Researcher: An exposed phenylalanine, one of several along the target's strands, marks the site on this disease resistance protein from cotton (Gossypium).

The target sequence, possibly a single domain, is: MEKLIEELKGLQHLNILSIPIKGMSSLERFLSFNLFRCCTQALELSDFGVKVFNVLCLENMEHLETLEFLNCGSMKEIKMEKLHPWVFSSTNYTSRFQTLSTVRIFECNKLRDMTWLILAPNLSYIGIFGCKKMEEILSERKLDAVTGVIGISYPKPFLKLETLHLFRLPKLKSIYWNALPFPRMKLIHIFGCRGLKKLPLNSDSAKGNLLTIEGSKHWWARVEWENEATQYAFLPSFKPLASFKPA

The starting minibinder, 66 residues long, is: MSVVEQALDNWFSQRRGIRFIPSVKVNGKRVVKEFTPEDLDEFLKKKYERIKRFLDEVLREDSEED

Structure prediction before any mutation:
Amino acid sequence: MEKLIEELKGLQHLNILSIPIKGMSSLERFLSFNLFRCCTQALELSDFGVKVFNVLCLENMEHLETLEFLNCGSMKEIKMEKLHPWVFSSTNYTSRFQTLSTVRIFECNKLRDMTWLILAPNLSYIGIFGCKKMEEILSERKLDAVTGVIGISYPKPFLKLETLHLFRLPKLKSIYWNALPFPRMKLIHIFGCRGLKKLPLNSDSAKGNLLTIEGSKHWWARVEWENEATQYAFLPSFKPLASFKPA
Amino acid sequence: MSVVEQALDNWFSQRRGIRFIPSVKVNGKRVVKEFTPEDLDEFLKKKYERIKRFLDEVLREDSEED
């Protein structure tokens, strides 16, 4: 990795960069060069041994569209710095991860939440795979702690989200604490999420969309709806997994 | 398209045509340098196989509960 970084430093123009970075020291060196911050469109962070990762170290990557965390087994938290509550109510809110459209997390076994996603308003895809300790995707309590104010009205997340993939999240209990509009949602895949009984959906969520929700029949039967009208509204969207047929 | 195939397609569709097409001046002359296709293919193949195995396992376990 360090040798690759040294070779890239000699280059004047990078058009597209997708690079795996192993470990925090390699990431810090990579980010010390403004050229790499400006040109990187996709970043894979793998095998990080840190317990806490400060996601704001990535905020000045002007073209970053895709961020992936793979096998960061010690990482318990993806941290946001303390944020003044005004950040969420001001026009300056657009200074965070505006270009980020895709986030994937694979086998980060101590990670408990992904609350930092509130800072990425333009996400179209979220995939979370094999995170054994994840309890929430967005945590209201964590946002309240970061802002220092209880009961703030946060901007609604996931307004551009089209696909949500959740695979083997045995401790996941919540995606979001309120119903969300999901105006662009098309596909929700939920498998191996035995504890996920509440979805952030009301009768107005994804209205007018051709939405598909795929999961096992057993999981679907355990989902708790606000009322029967909401349950009935989403029944046509449910497609049970067909018989498993390995390729 | 199966659930596994859809997830893999989503994961790897954005990697088509990923190349460094660097432009570097050495002694006043422009030089083009890029990763070889084989280097990229090997990296992506290993990642694909690992993710596919994971997805196949999840669906097997989930179907056994039904």

Modeller: The structures and binding outcomes are all predictions, with no measurements behind them. Each mutant is compared with its parent, the best design so far.

Researcher: Would the binder mutant Gln14→Tyr + Lys25→Glu bind more weakly than the parent, or more strongly?

Modeller: Probably neither; they are predicted to be roughly equal. In a binder loop, Gln14's hydrogen bond to target Thr66 gives way to tyrosine packing. Strand position 25 makes no lasting contact either way. The pose shifts, and binder Trp11 loses its hydrogen bond to target Glu68. The parent stays.

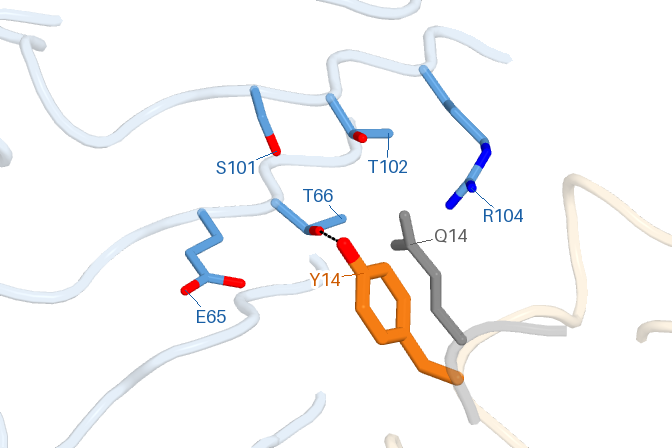
Gln14→Tyr near target Thr66 and Arg104, with the old side chain gray, the new one orange and target residues blue. Here and below, any dashes link polar atoms that lie close in one sampled model; the text follows the consensus of the predictions, so the two can differ.

Researcher: Should Lys33→His + Phe54→Arg be considered a gain-of-binding mutant?

Modeller: No, predicted binding falls sharply. Phe54, on the binder's second helix, nestles among target Phe106, Phe129, Phe167 and Arg168, whereas the mutant has no reliable pose. A positive charge plausibly suits that largely aromatic patch poorly, though strand residue Lys33, off the interface, changes too.

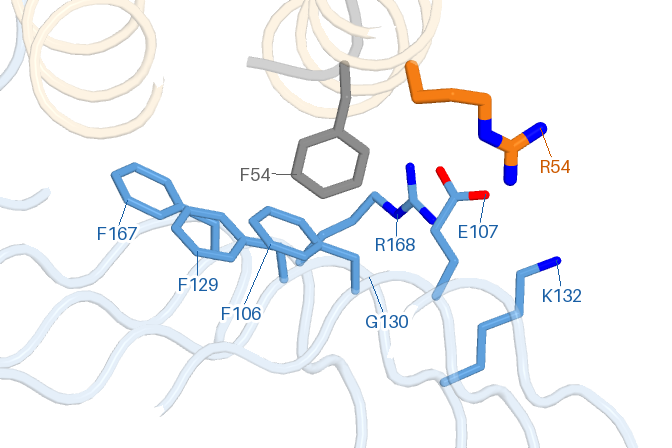
Phe54→Arg among target Phe106, Phe129, Phe167 and Arg168.

Researcher: True or false: Val3→Met + Glu65→Phe binds less tightly than the parent.

Modeller: True, as modelled. On the first helix, methionine keeps valine's contacts with target Phe167, His189 and Phe191. On the second, Phe65 rests against target Arg194 and His218 but forfeits the salt bridge to Arg194. Binder Trp11's hydrogen bond also goes. The lost charge pair may matter, but neither substitution is isolated.

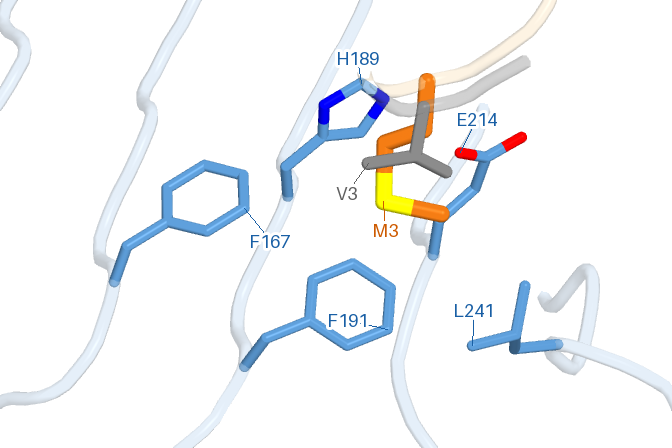
Val3→Met beside target Phe167, His189 and Phe191.

Researcher: Suppose Phe20→Glu + Leu55→Tyr were introduced. What would happen to binding?

Modeller: It is expected to weaken greatly. In the parent, loop residue Phe20 meets target Leu8, and second-helix Leu55 lies against target Phe129 and Phe167. The mutant cannot be placed with confidence. Tyrosine may crowd those rings, or glutamate may suit a greasy neighbour badly.

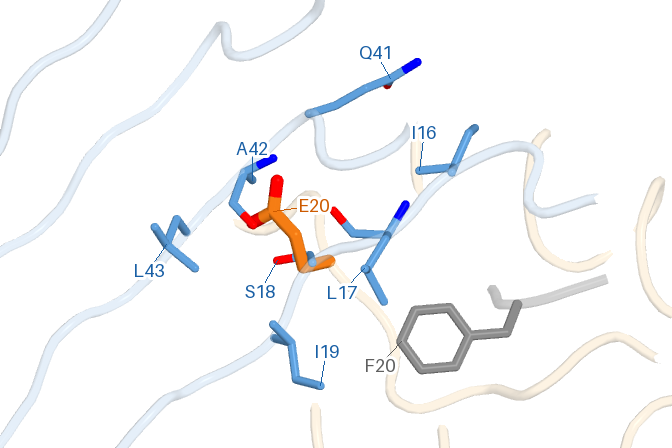
Phe20→Glu overlaid on the parent's pose, near target Ile16, Leu17 and Ser18.

Researcher: Is Val3→Ala + Lys47→Leu bad news for binding?

Modeller: Yes, very bad news in the predictions, which leave its pose uncertain. Second-helix Lys47 forms salt bridges with target Glu44 and Glu68, which leucine cannot do, and alanine offers less packing surface than Val3. Either loss could be responsible.

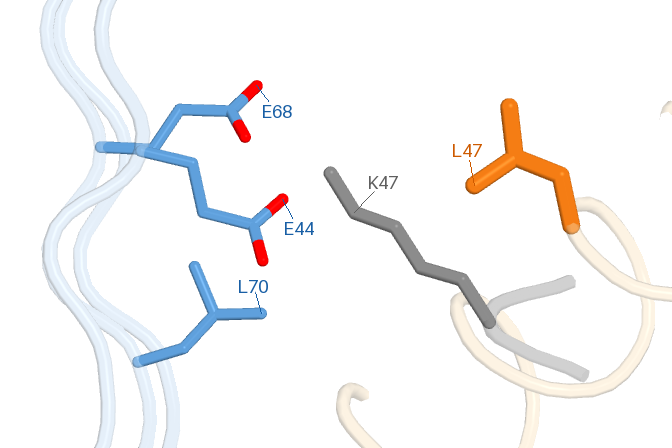
Lys47→Leu overlaid on the parent's pose, near target Glu44, Glu68 and Leu70.

Researcher: Would Arg15→Asn + Phe54→Leu bind more weakly, or more strongly?

Modeller: Far more weakly, by prediction, and no dependable pose emerges. Binder loop residue Arg15 has no steady partner, so suspicion falls on position 54. With both arginine and leucine mutants faring badly, the target's phenylalanines may favor a broad ring there, although both carry a second substitution.

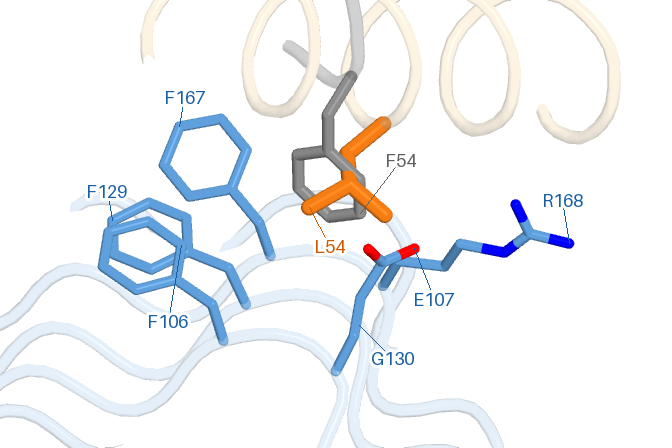
Phe54→Leu among target Phe106, Phe129 and Phe167.

Researcher: Does Ile18→Lys count as a gain-of-binding substitution?

Modeller: No, it is predicted to be neutral. This loop position grazes target Ser18 before, and Ile16 and Gln41 after, so there is probably little packing to lose. The pose shifts and binder Glu65 reaches target His218, but the parent stays.

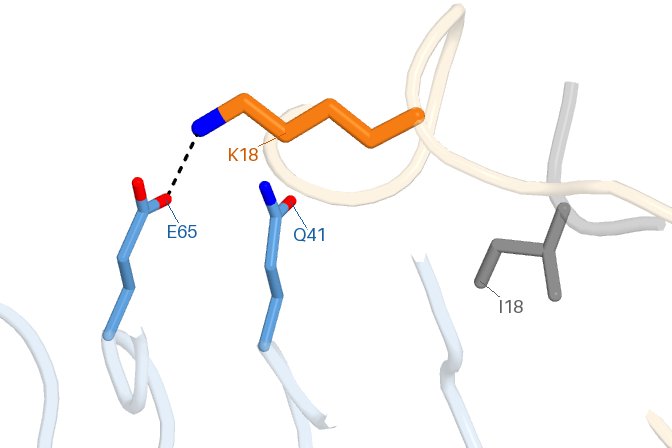
Ile18→Lys near target Gln41 and Glu65, with the parent overlaid on the new pose.

Researcher: True or false: Leu55→Gly binds less tightly.

Modeller: True; computed binding is much weaker, with no trustworthy pose. Glycine removes the side chain that covers target Phe129 and Phe167, and may also loosen the binder's second helix. Here position 55 alone accounts for the loss.

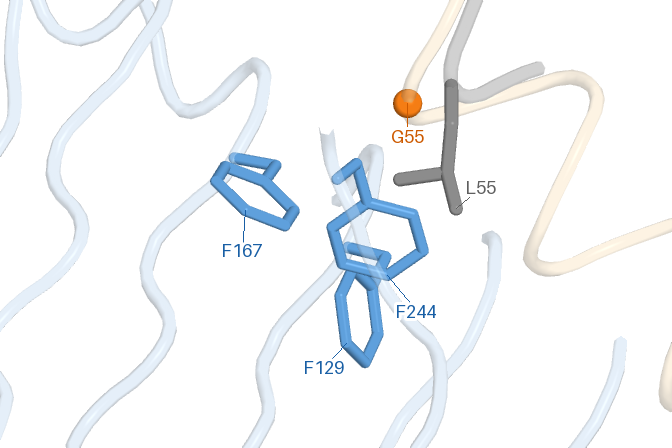
Leu55→Gly beside target Phe129, Phe167 and Phe244.

Researcher: What would happen to binding with Val32→Ile?

Modeller: It is predicted to improve, and this becomes the parent. Neither side chain, on the binder's second strand, steadily touches the target. The pose shifts and binder Phe20 gains contact with target Ser18, but the contacts do not clearly explain the improvement.

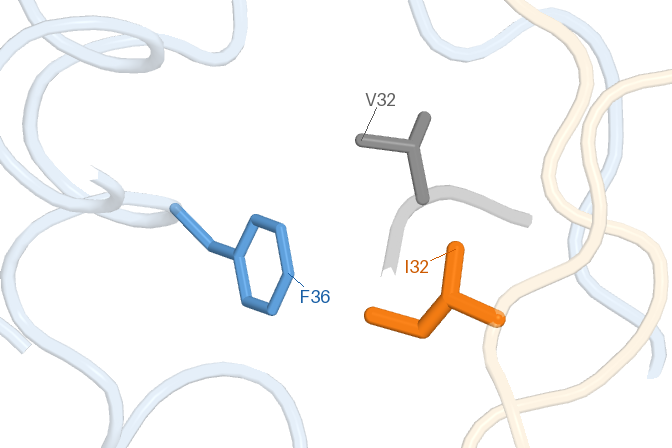
Val32→Ile and target Phe36, with the earlier binder overlaid on the new pose.

Researcher: Is Leu55→Lys + Leu59→His bad news?

Modeller: Yes, modelled binding drops steeply and the pose becomes unreliable. Both second-helix leucines cover hydrophobic target residues: Leu55 meets Phe129 and Phe167, while Leu59 meets Phe191, Leu241 and Phe244. Burying charged or polar groups there is probably costly.

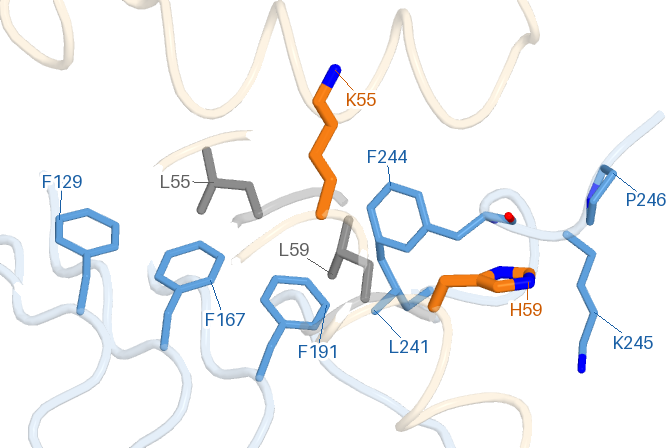
Leu55→Lys + Leu59→His near target Phe129, Phe167, Phe191 and Leu241.

Researcher: Would Leu40→Phe + Leu59→Tyr be weaker or stronger?

Modeller: Much weaker, the predictions say, with no convincing placement. Tyrosine may be too bulky or polar beside target Phe191 and Leu241. Leu40, also on the binder's second helix, has no stable target contact, but enlarging it could disturb the fold.

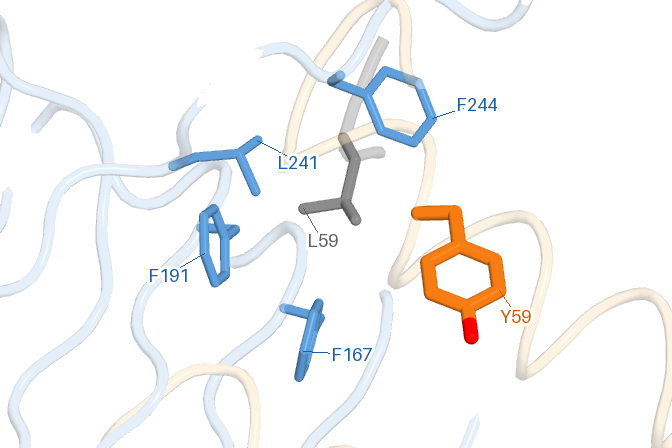
Leu59→Tyr overlaid on the parent's pose, near target Phe191, Leu241 and Phe244.

Researcher: Should Trp11→Thr + Phe20→Val be considered a gain?

Modeller: No, a large loss of binding is predicted. First-helix Trp11 hydrogen-bonds to target Glu68 and lies against Arg104, Phe106 and Phe129. Threonine is probably too small to do both. However, the mutant's pose is unresolved, and replacing binder Phe20, beside target Ser18, may contribute.

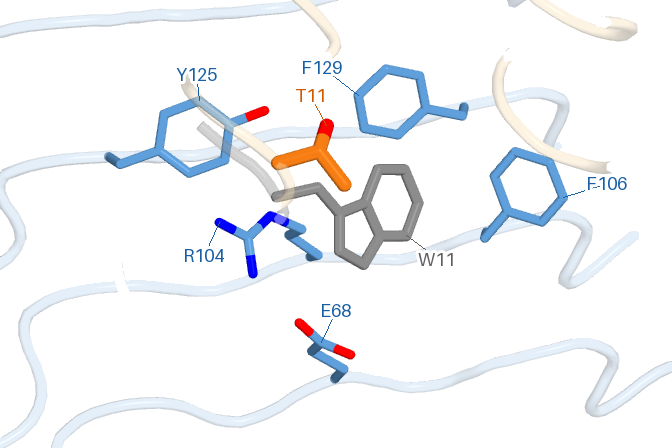
Trp11→Thr near target Glu68, Arg104, Phe106 and Phe129.

Researcher: True or false: Phe20→Ala + Pro22→Gly binds less tightly.

Modeller: False; it is predicted to bind more tightly, and both substitutions carry forward. Binder position 20 trades target Ser18 for Asn15 and Leu17, while first-strand position 22 still only brushes the target. Between them, binder Ile21 gains backbone hydrogen bonds with target Asn15 and Leu17, plus packing against Phe36. Less bulk and more flexibility may together let the backbones pair.

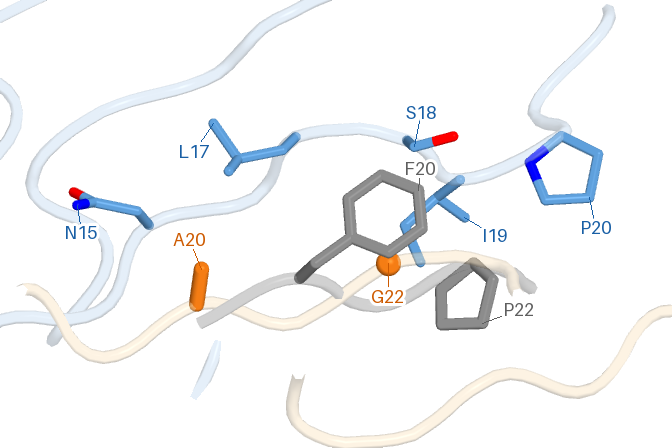
Phe20→Ala + Pro22→Gly beside target Asn15, Leu17, Ser18 and Ile19.

Researcher: Suppose Ala7→Val + Ile18→Lys were introduced. What follows?

Modeller: Binding is expected to improve, and both join the parent. First-helix Ala7 scarcely reaches target His165, whereas valine packs against Phe129, His165 and Phe167. Binder position 18 loosens its contact with target Asn15. Valine filling a gap seems the likelier cause, since Ile18→Lys alone is neutral, albeit in an earlier parent.

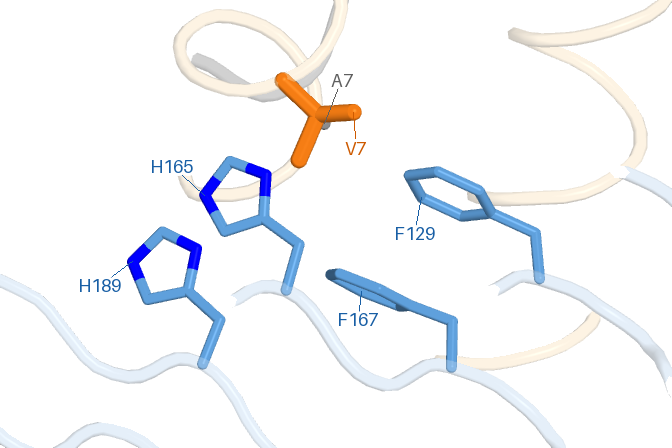
Ala7→Val beside target Phe129, His165 and Phe167.

Researcher: Is Lys33→Arg bad news for binding?

Modeller: Neither good nor bad, as computed. This strand position keeps its positive charge and only skims target Leu4 either way. Binder Ile21 gains contact with that leucine, but the parent stays.

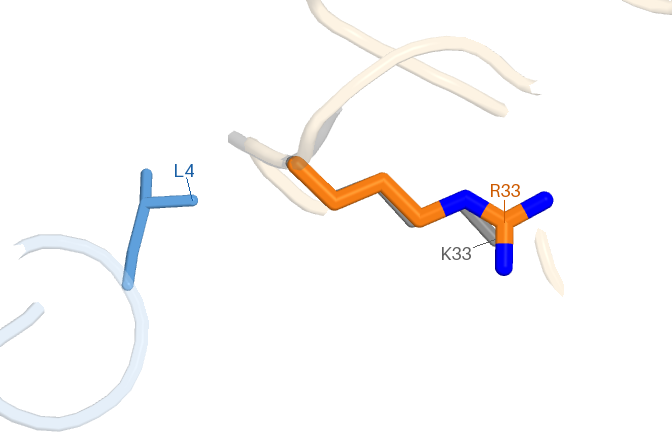
Lys33→Arg near target Leu4.

Researcher: Would Gln6→Met + Ile32→Glu bind more weakly, or more strongly?

Modeller: Far more weakly in the predictions, without a credible pose. In this parent, Ile32 sits against target Leu4, Ile19 and Phe30, a greasy patch likely to disfavor glutamate. Replacing first-helix Gln6, which rests on target His189, could also contribute.

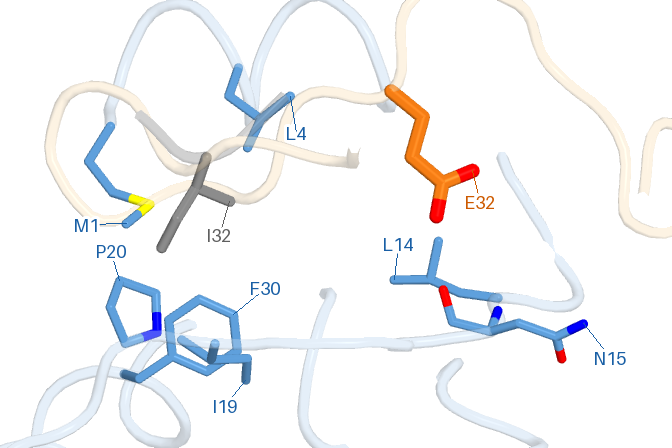
Ile32→Glu overlaid on the parent's pose, near target Leu4, Ile19 and Phe30.

Researcher: Which design ranks best overall?

Modeller: The one carrying Ala7→Val + Ile18→Lys + Phe20→Ala + Pro22→Gly + Val32→Ile. It has a confidently modelled interface and is predicted to bind far better than the start.

Its sequence is: MSVVEQVLDNWFSQRRGKRAIGSVKVNGKRVIKEFTPEDLDEFLKKKYERIKRFLDEVLREDSEED

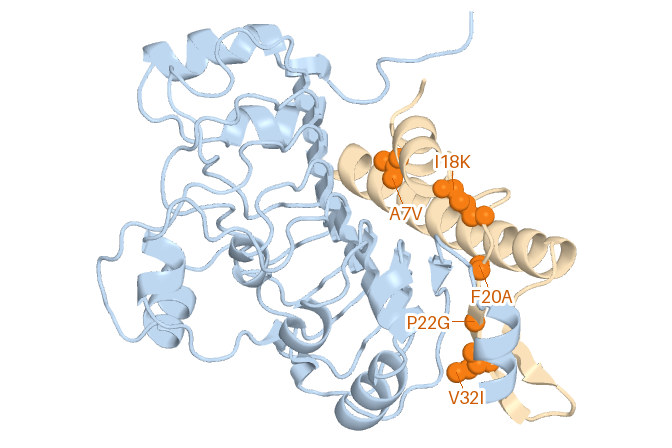
The final complex, with the target pale blue, the binder pale orange and side chains that differ from the start as orange spheres.

Researcher: What does this target want from a binder?

Modeller: The predictions favor closely fitted hydrophobic cover for target Phe106, Phe129, Phe167 and Phe191. The binder's helices supply it through large rings at 11 and 54, leucines at 55 and 59, and valines at 3, 7 and 58. Around these, binder Lys47 pairs with target Glu44 and Glu68, and binder glutamates 57, 61 and 65 meet target arginines.

They also favor small residues at binder positions 20 and 22, with Ile21 pairing along the target's backbone, and isoleucine at 32. They disfavor glycine at 55. Judging from paired substitutions, they also argue against shrinking the rings at 11 and 54, putting charged or bulky polar groups on the hydrophobic patches, and removing the salt bridges at 47 and 65.